Engineer: A lysine sits between a proline and a glycine in a loop of our target, the ligand binding domain of an AsnC/Lrp transcription regulator from Candidatus Woykebacteria. The binder is a nanobody, numbered sequentially rather than by an antibody scheme.

The target sequence: MVKAIVLIDCRVGKPTAVSSALRELMGHPKGNSSARVLAADSVTGPFDVIAAIESDTLDKIGQFVTDVIQNVDGVLRTETCLCLAA

The starting nanobody: QVQLAETGGGLVQPGGARTLSCAASESISSFVLMGWYRQAPGKPRELVAEIFRIGYINYGDSLKGRFTISRDNAANTVNLQMNNLAPEDTALYYCNAERRIDDISYDYWGQGTQVTVSS

Structure prediction before any mutation:
Amino acid sequence: MVKAIVLIDCRVGKPTAVSSALRELMGHPKGNSSARVLAADSVTGPFDVIAAIESDTLDKIGQFVTDVIQNVDGVLRTETCLCLAA
Amino acid sequence: QVQLAETGGGLVQPGGARTLSCAASESISSFVLMGWYRQAPGKPRELVAEIFRIGYINYGDSLKGRFTISRDNAANTVNLQMNNLAPEDTALYYCNAERRIDDISYDYWGQGTQVTVSS
């Protein structure tokens, strides 16, 4: 499994709506062909929302960020940080 | 009580097309996820396609872009367009819906509709 942290900048007034939309994808273990959301939270600091995602391949992480996260209404830009093994 | 009703199954010739439809007893917007699964004799149930309420679509690995899932909010259905069908697509096709209530996920399943592709 590949895990990533996605740092998300949002339009003014949108962080709660963005984190709520991403949370709809949490807790969904039925398929193994796409990325899954482990957490999505509105935060303080230089970004507005932080999401944790996982998938079985790096390519699926990239596709999920591009096709899903970046298309959520209110998202301006994202930074994807791959988690390193312990 | 949530009820899911599949229609559109039946016999089809190789290379043919079919559209399956899943009608829900409640608004499809109340589910965070709806999808189609299939089970052929002697095989485990496998994901065919799923569509999330926010619009994300995920397809099963074995389907090679021949199937398309869509939502029809006016008809309150989730539809599966199947093209270029082959005998290996013969299976019982199930509609599935997921709802989240208080951080608990609830799954609902239809009874299934048989699709048979003649060999």

Analyst: All the structures and binding effects here are computed, not measured in a laboratory. The starting design, our first baseline, has no reliable pose on the target.

Engineer: Would V32→D + E98→Y + S105→N + D107→G be worth keeping?

Analyst: No, predicted binding declines. The candidate moves acidic charge out of the binder's CDR3 and into CDR1, but neither design docks convincingly, so contacts cannot explain the decline.

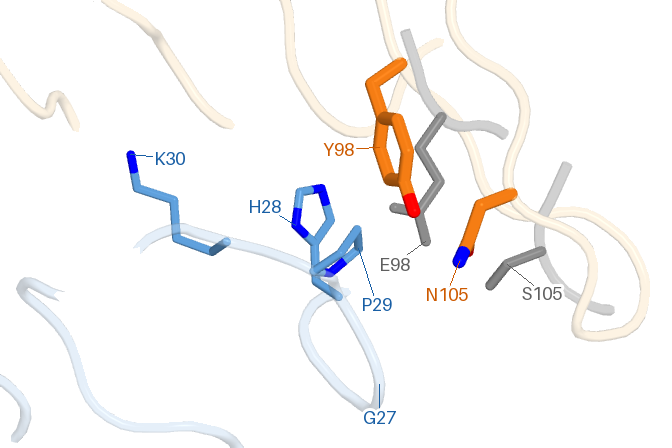
Binder changes E98→Y and S105→N by target G27 to K30, with old side chains gray, new ones orange and target residues blue. Only one of the repeated predictions is pictured each time, with dashes for its possible hydrogen bonds; only those that persist from model to model count as bonds in the text.

Engineer: Does Y56→S + E98→A bind more or less avidly than the baseline?

Analyst: Less avidly, in the prediction. CDR2 gives up an aromatic ring and CDR3 a carboxylate, and there is still no settled pose to interpret.

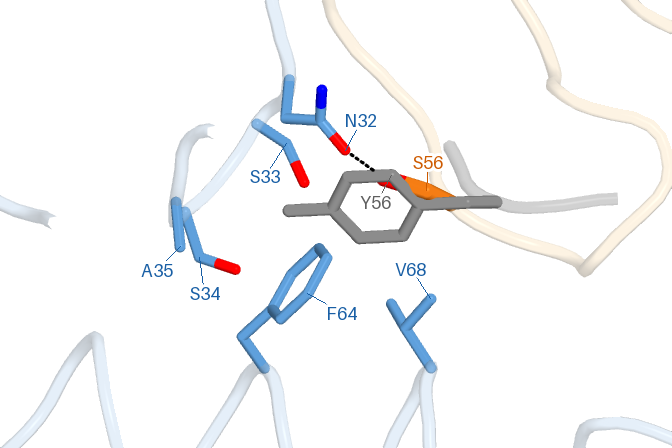
Y56→S with target N32 to A35, F64 and V68.

Engineer: Is R53→L + D107→W expected to gain affinity?

Analyst: No, it reduces predicted affinity. Charged residues in CDR2 and CDR3 become hydrophobic, and the binder's placement remains uncertain.

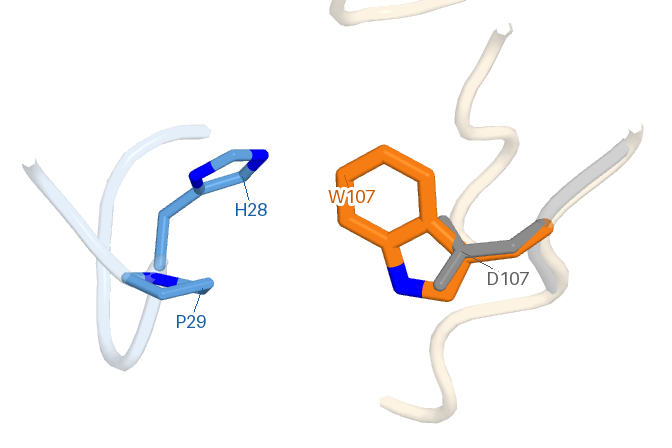
D107→W by target H28 and P29, with the old binder overlaid on the new pose.

Engineer: With N58→T, is binding tightened or loosened?

Analyst: Tightened, by the look of the model. A credible pose appears, with T58 in CDR2 resting against the target's G31, N32 and S33. Threonine's short, branched side chain may sit more neatly on that loop in this setting. The candidate becomes the baseline.

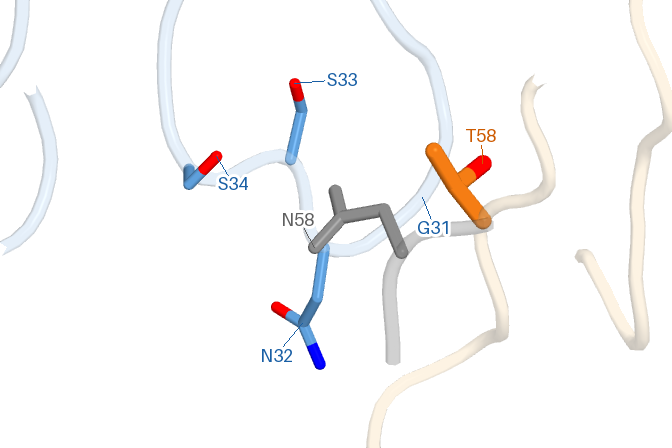
N58→T with target G31 to S34.

Engineer: Good or bad for binding: F52→V + R53→L + T58→N + D107→F?

Analyst: Very bad, as predicted, and the pose dissolves. In the baseline's CDR2, F52 lies against the target's L25, R53 forms a salt bridge with its E24, and T58 meets its loop, while D107 has no lasting contact. Disturbing so much of CDR2 probably costs the fit, but no change can be singled out.

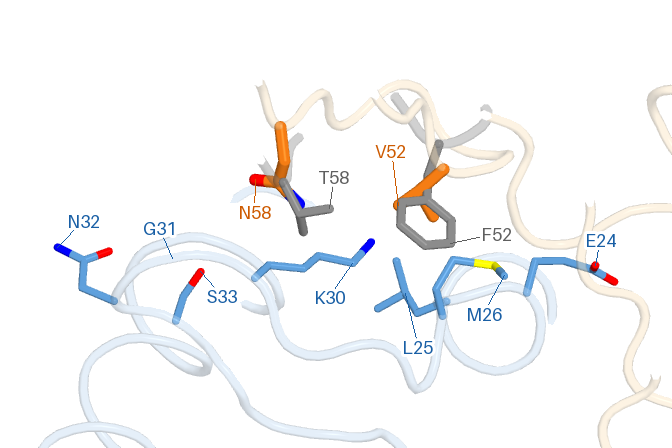
T58→N and F52→V with target E24 to M26 and K30 to S33.

Engineer: If we adopt F52→Y + N96→F, is it worth keeping?

Analyst: No, computed binding drops sharply and docking becomes unreliable. Tyrosine adds a hydroxyl to the ring that meets the target's greasy L25. N96, at the base of CDR3, has no stable contact, but phenylalanine could crowd its neighbours. Either might be responsible.

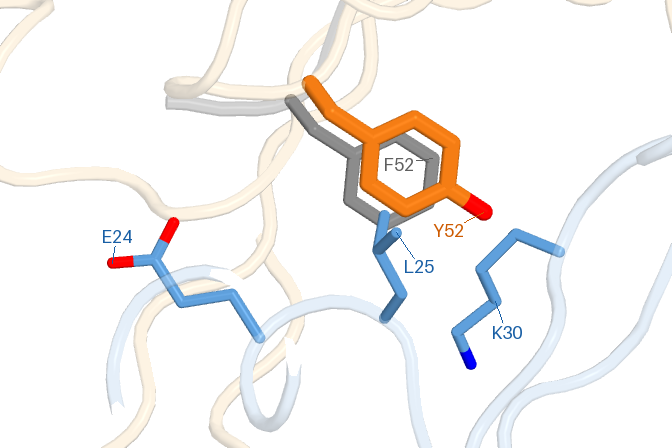
F52→Y with target E24, L25 and K30.

Engineer: Does F31→L + R100→L bind more or less avidly?

Analyst: More avidly, the model says. In CDR3, R100 hydrogen bonds to the backbone of target E24 and M26; leucine instead nestles against M26, a reasonable hydrophobic pairing. Position 31, in CDR1, has no consistent contact either way.

The pose also shifts. Binder L47 and E50 leave the target's K30, with L47 settling on S33 and E50 hydrogen bonding to S34, while framework Y37 now meets K30. The gain may come from this wider rearrangement. Both changes enter the baseline.

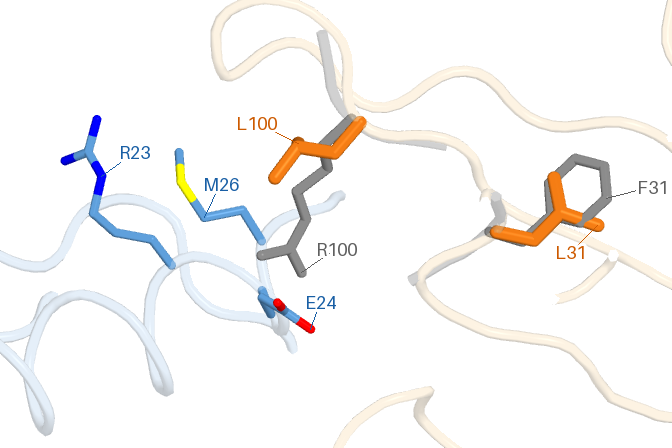
R100→L and F31→L with target R23, E24 and M26, the old binder overlaid on the new pose.

Engineer: Does F52→A + S105→N bring a gain in affinity?

Analyst: No, modelled affinity falls. Alanine hardly reaches the target's L25, and binder E50 loses its salt bridge to R36. In CDR3, S105 only grazes target M26 and G27, whereas asparagine hydrogen bonds to the M26 backbone. Binder V32 and I54 also pick up E24 and A21, respectively. The missing ring plausibly outweighs these additions.

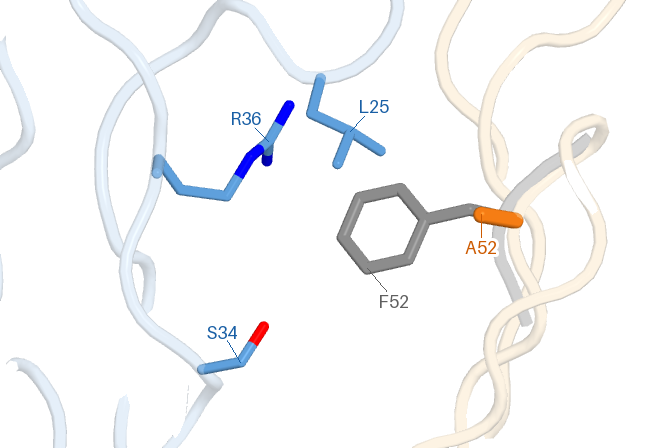
F52→A with target L25, S34 and R36.

Engineer: Does E50→V + E98→D tighten or loosen binding?

Analyst: It loosens it greatly in the prediction, leaving no dependable pose. E50 in CDR2 bonds to the target's S34 and R36, and E98 in CDR3 forms salt bridges with K30 and R36. Valine can make neither kind of bond, and aspartate keeps the charge but may fall short.

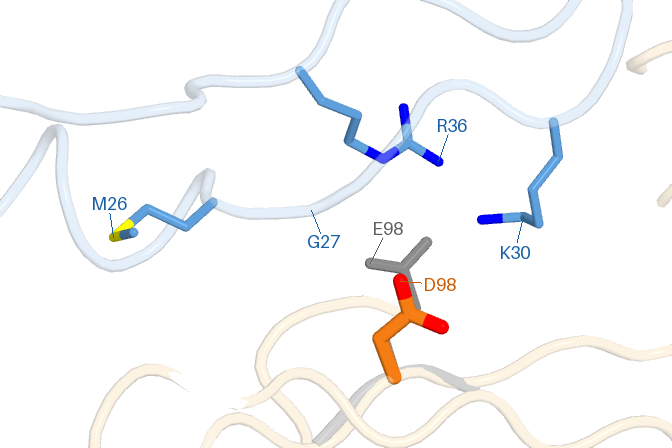
E98→D with target M26, G27, K30 and R36, the candidate overlaid on the earlier pose.

Engineer: Is V32→Y + L33→E + F52→Q + L100→W good or bad?

Analyst: Predicted to be very bad, with no clear docking. In CDR1, V32 brushes the target's E24 and L33 brushes K30 and R36. A glutamate there sounds complementary, but it arrives with a polar replacement for the ring on L25 and much more bulk at 32 and 100. The effects cannot be separated.

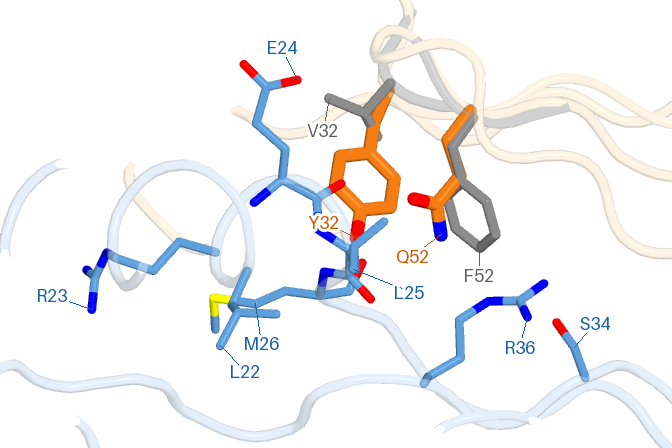
F52→Q and V32→Y with target L22 to M26, S34 and R36, the candidate overlaid on the earlier pose.

Engineer: Would L31→F + F52→H + L100→R + S105→P be worth adopting?

Analyst: No, expected binding declines steeply and the pose is lost. Positions 31 and 100 revert to their starting residues, histidine offers the target's L25 a more polar ring, and proline constrains CDR3 beside M26. Any of these could contribute.

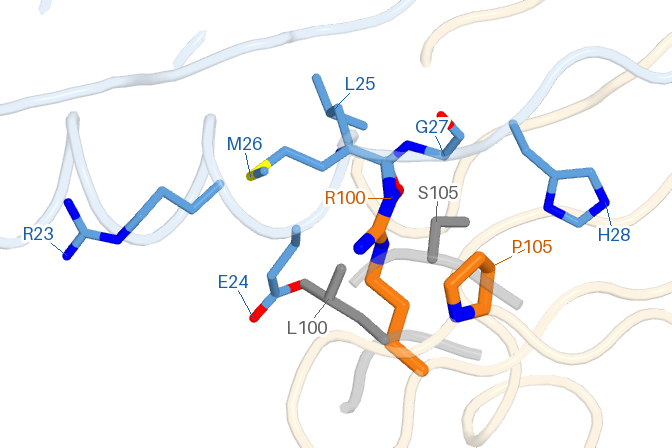
L100→R and S105→P with target R23 to H28.

Engineer: Does the L33→Y variant bind more or less avidly?

Analyst: Far less avidly, by prediction. Leucine skims the target's K30 and R36, but tyrosine lies against H28 in a shifted pose. Binder V32 and I54 gain contacts with E24 and A21, while L47 leaves S33 and E50 loses both S34 and R36. In this baseline, the larger ring seems to push the binder out of register.

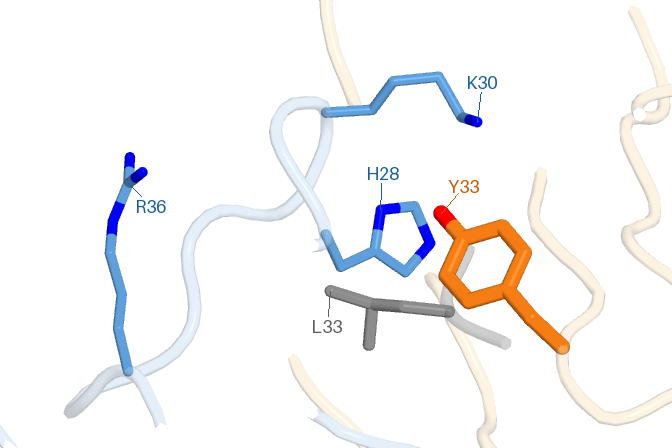
L33→Y with target H28, K30 and R36.

Engineer: Is E50→M + E98→T a gain-of-affinity pair?

Analyst: No, computed affinity is much lower, and no pose holds. The acids facing the target's K30 and R36 both become neutral, which suggests that this basic patch needs negative charge opposite it. Again, the two positions change together.

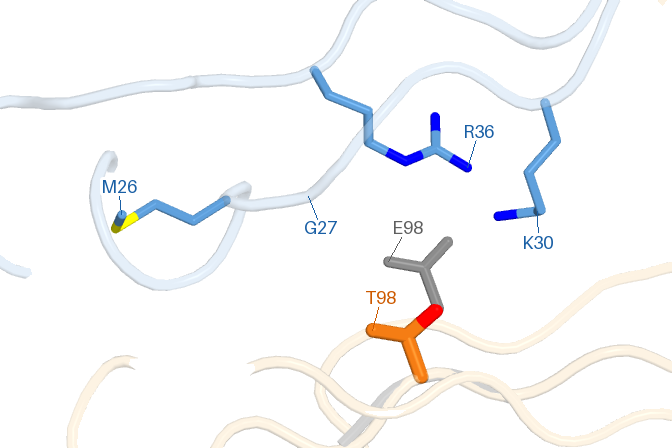
E98→T with target M26, G27, K30 and R36, the candidate overlaid on the earlier pose.

Engineer: With Y56→E + S105→P, is binding tighter or looser?

Analyst: Much looser, going by the model, which no longer places the binder reliably. Y56 in CDR2 leans on the target's helical V68. Glutamate would bring charge to that hydrophobic spot, near the acidic D67, though the proline in CDR3 may share the blame.

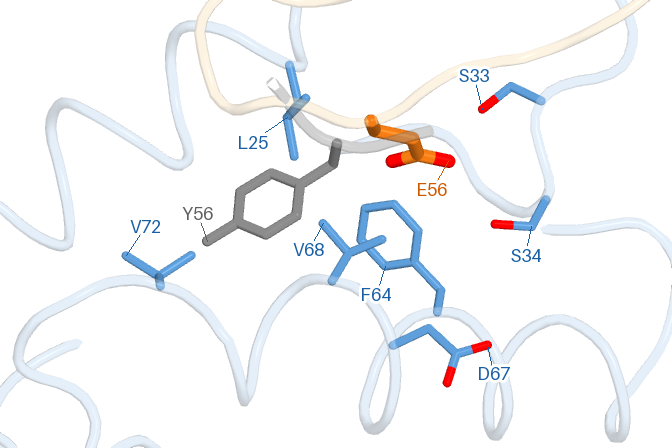
Y56→E with target residues including F64, D67 and V68.

Engineer: Good or bad: L33→Y + L100→R + I101→L + S105→N?

Analyst: Good, as modelled. N105 again hydrogen bonds to the backbone of target M26. R100 keeps contact with M26 but comes near the like-charged R23. This time Y33 only grazes K30 and R36, as leucine does, and position 101 in CDR3 has no persistent contact. Binder E50 loses its salt bridge to R36, and D103 leaves M26.

The new hydrogen bond may help, but the contacts do not fully explain the gain. Tyrosine at 33 evidently depends on its surroundings. All four changes join the baseline.

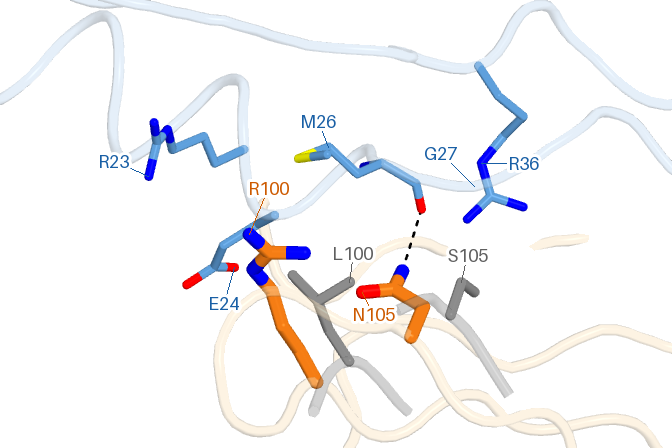
L100→R and S105→N with target R23, E24, M26, G27 and R36.

Engineer: Would F52→A + I54→H be worth keeping?

Analyst: No, predicted binding falls a long way and the pose goes with it. F52 now rests on the target's L25 and R36, and its CDR2 neighbour I54 on E24 and L25. Shrinking one and making the other polar probably strips the hydrophobic cover from L25.

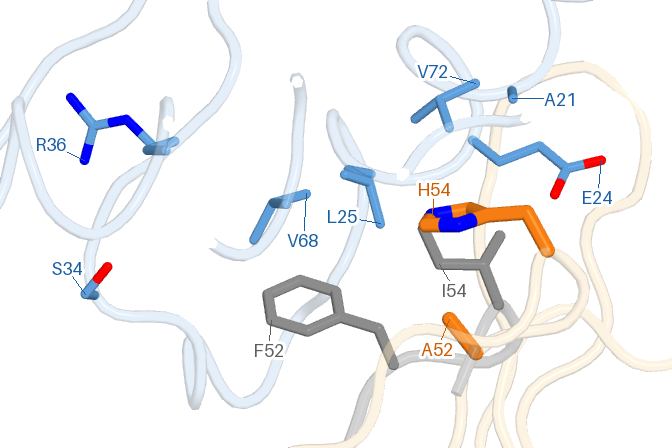
I54→H and F52→A with target residues including A21, E24, L25 and R36.

Engineer: Does T58→N + R100→L bind more or less avidly than the baseline?

Analyst: More avidly, the prediction says. Leucine at 100 only lightly touches the target's R23, E24 and M26, but it removes the positive charge near R23, which may be the benefit. T58 sits against S34, which asparagine merely brushes, so the threonine that first brought a pose now appears dispensable. Binder L47 trades a backbone hydrogen bond with target N32 for one with G31. This pair is carried forward.

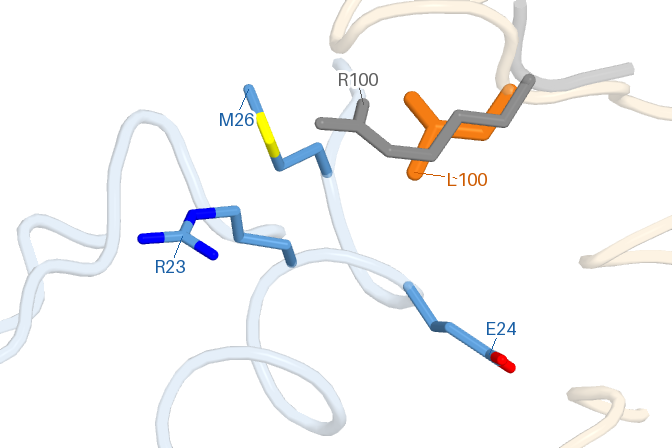
R100→L with target R23, E24 and M26.

Engineer: Is F52→L a gain-of-affinity substitution?

Analyst: No, predicted affinity plunges and the docking becomes uncertain. This change isolates position 52, and hydrophobicity alone is evidently not enough. Phenylalanine's broad, flat ring probably spans the target's L25 and R36 in a way leucine cannot.

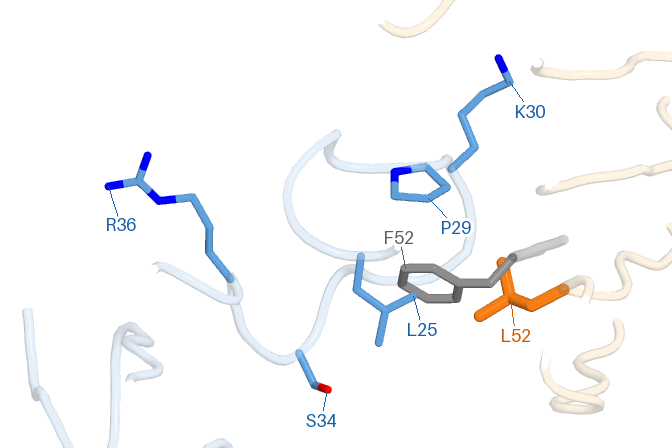
F52→L with target L25, P29, K30, S34 and R36.

Engineer: Does Y56→S + D107→R tighten or loosen binding?

Analyst: It is predicted to loosen it greatly, with no trustworthy pose. Serine removes the ring lying on the target's D67 and V68. In CDR3, D107 now forms a salt bridge with K30, so arginine would turn attraction into repulsion. Both are plausible causes.

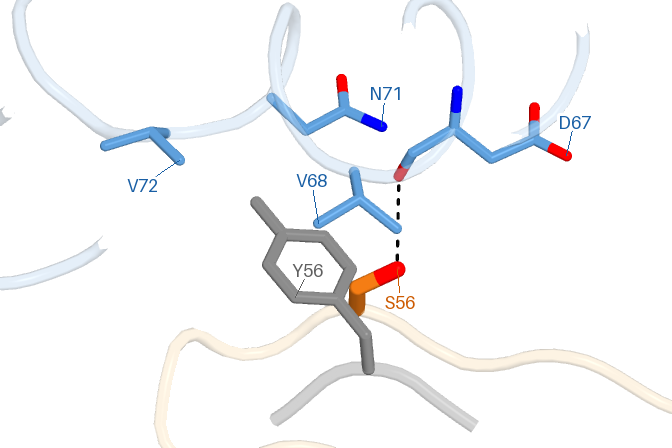
Y56→S with target D67, V68, N71 and V72.

Engineer: Which design comes out best overall?

Analyst: The baseline reached with T58→N + R100→L. It has a confident modelled interface and is predicted to bind far better than the start, from which it differs by F31→L + L33→Y + R100→L + I101→L + S105→N.

Its sequence: QVQLAETGGGLVQPGGARTLSCAASESISSLVYMGWYRQAPGKPRELVAEIFRIGYINYGDSLKGRFTISRDNAANTVNLQMNNLAPEDTALYYCNAERLLDDINYDYWGQGTQVTVSS

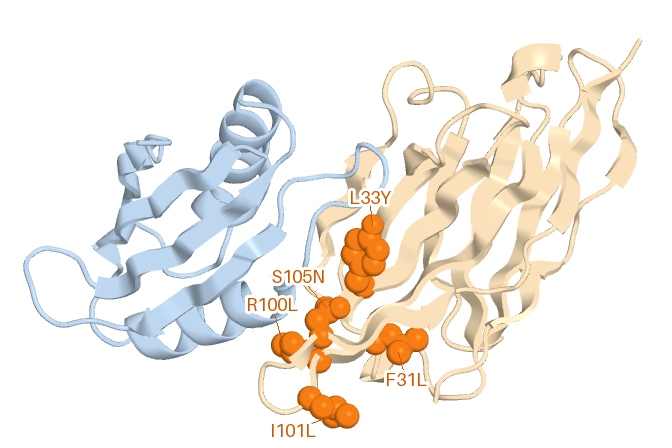
The whole final complex, with the target pale blue, the binder pale orange and side chains that differ from the start as orange spheres.

Engineer: So what does this target want from a binder?

Analyst: The predictions favor surrounding its loop lysine, K30. Binder E98 and D107 supply salt bridges, N96 a hydrogen bond, and framework Y37 and W109 aromatic packing. E98 also pairs with the target's strand residue R36.

At the helix bearing E24 and L25, they favor phenylalanine at binder position 52, the hydrophobic I54 and V32 nearby, and R53 to pair with E24. Y56 covers the target's D67 and V68. Along the target's loop, E50 hydrogen bonds to S34, L47 to the G31 backbone and N105 to the M26 backbone, while an uncharged leucine at 100 seems to suit the neighbourhood of R23.

They argue most clearly against replacing F52, since every candidate that does so fares worse. Removing the acids at 50, 98 or 107, losing the ring at 56 and putting proline at 105 also look unfavorable, though that evidence comes only from combined changes. Positions 33 and 58 depend on context, so a result there may not carry over to another baseline.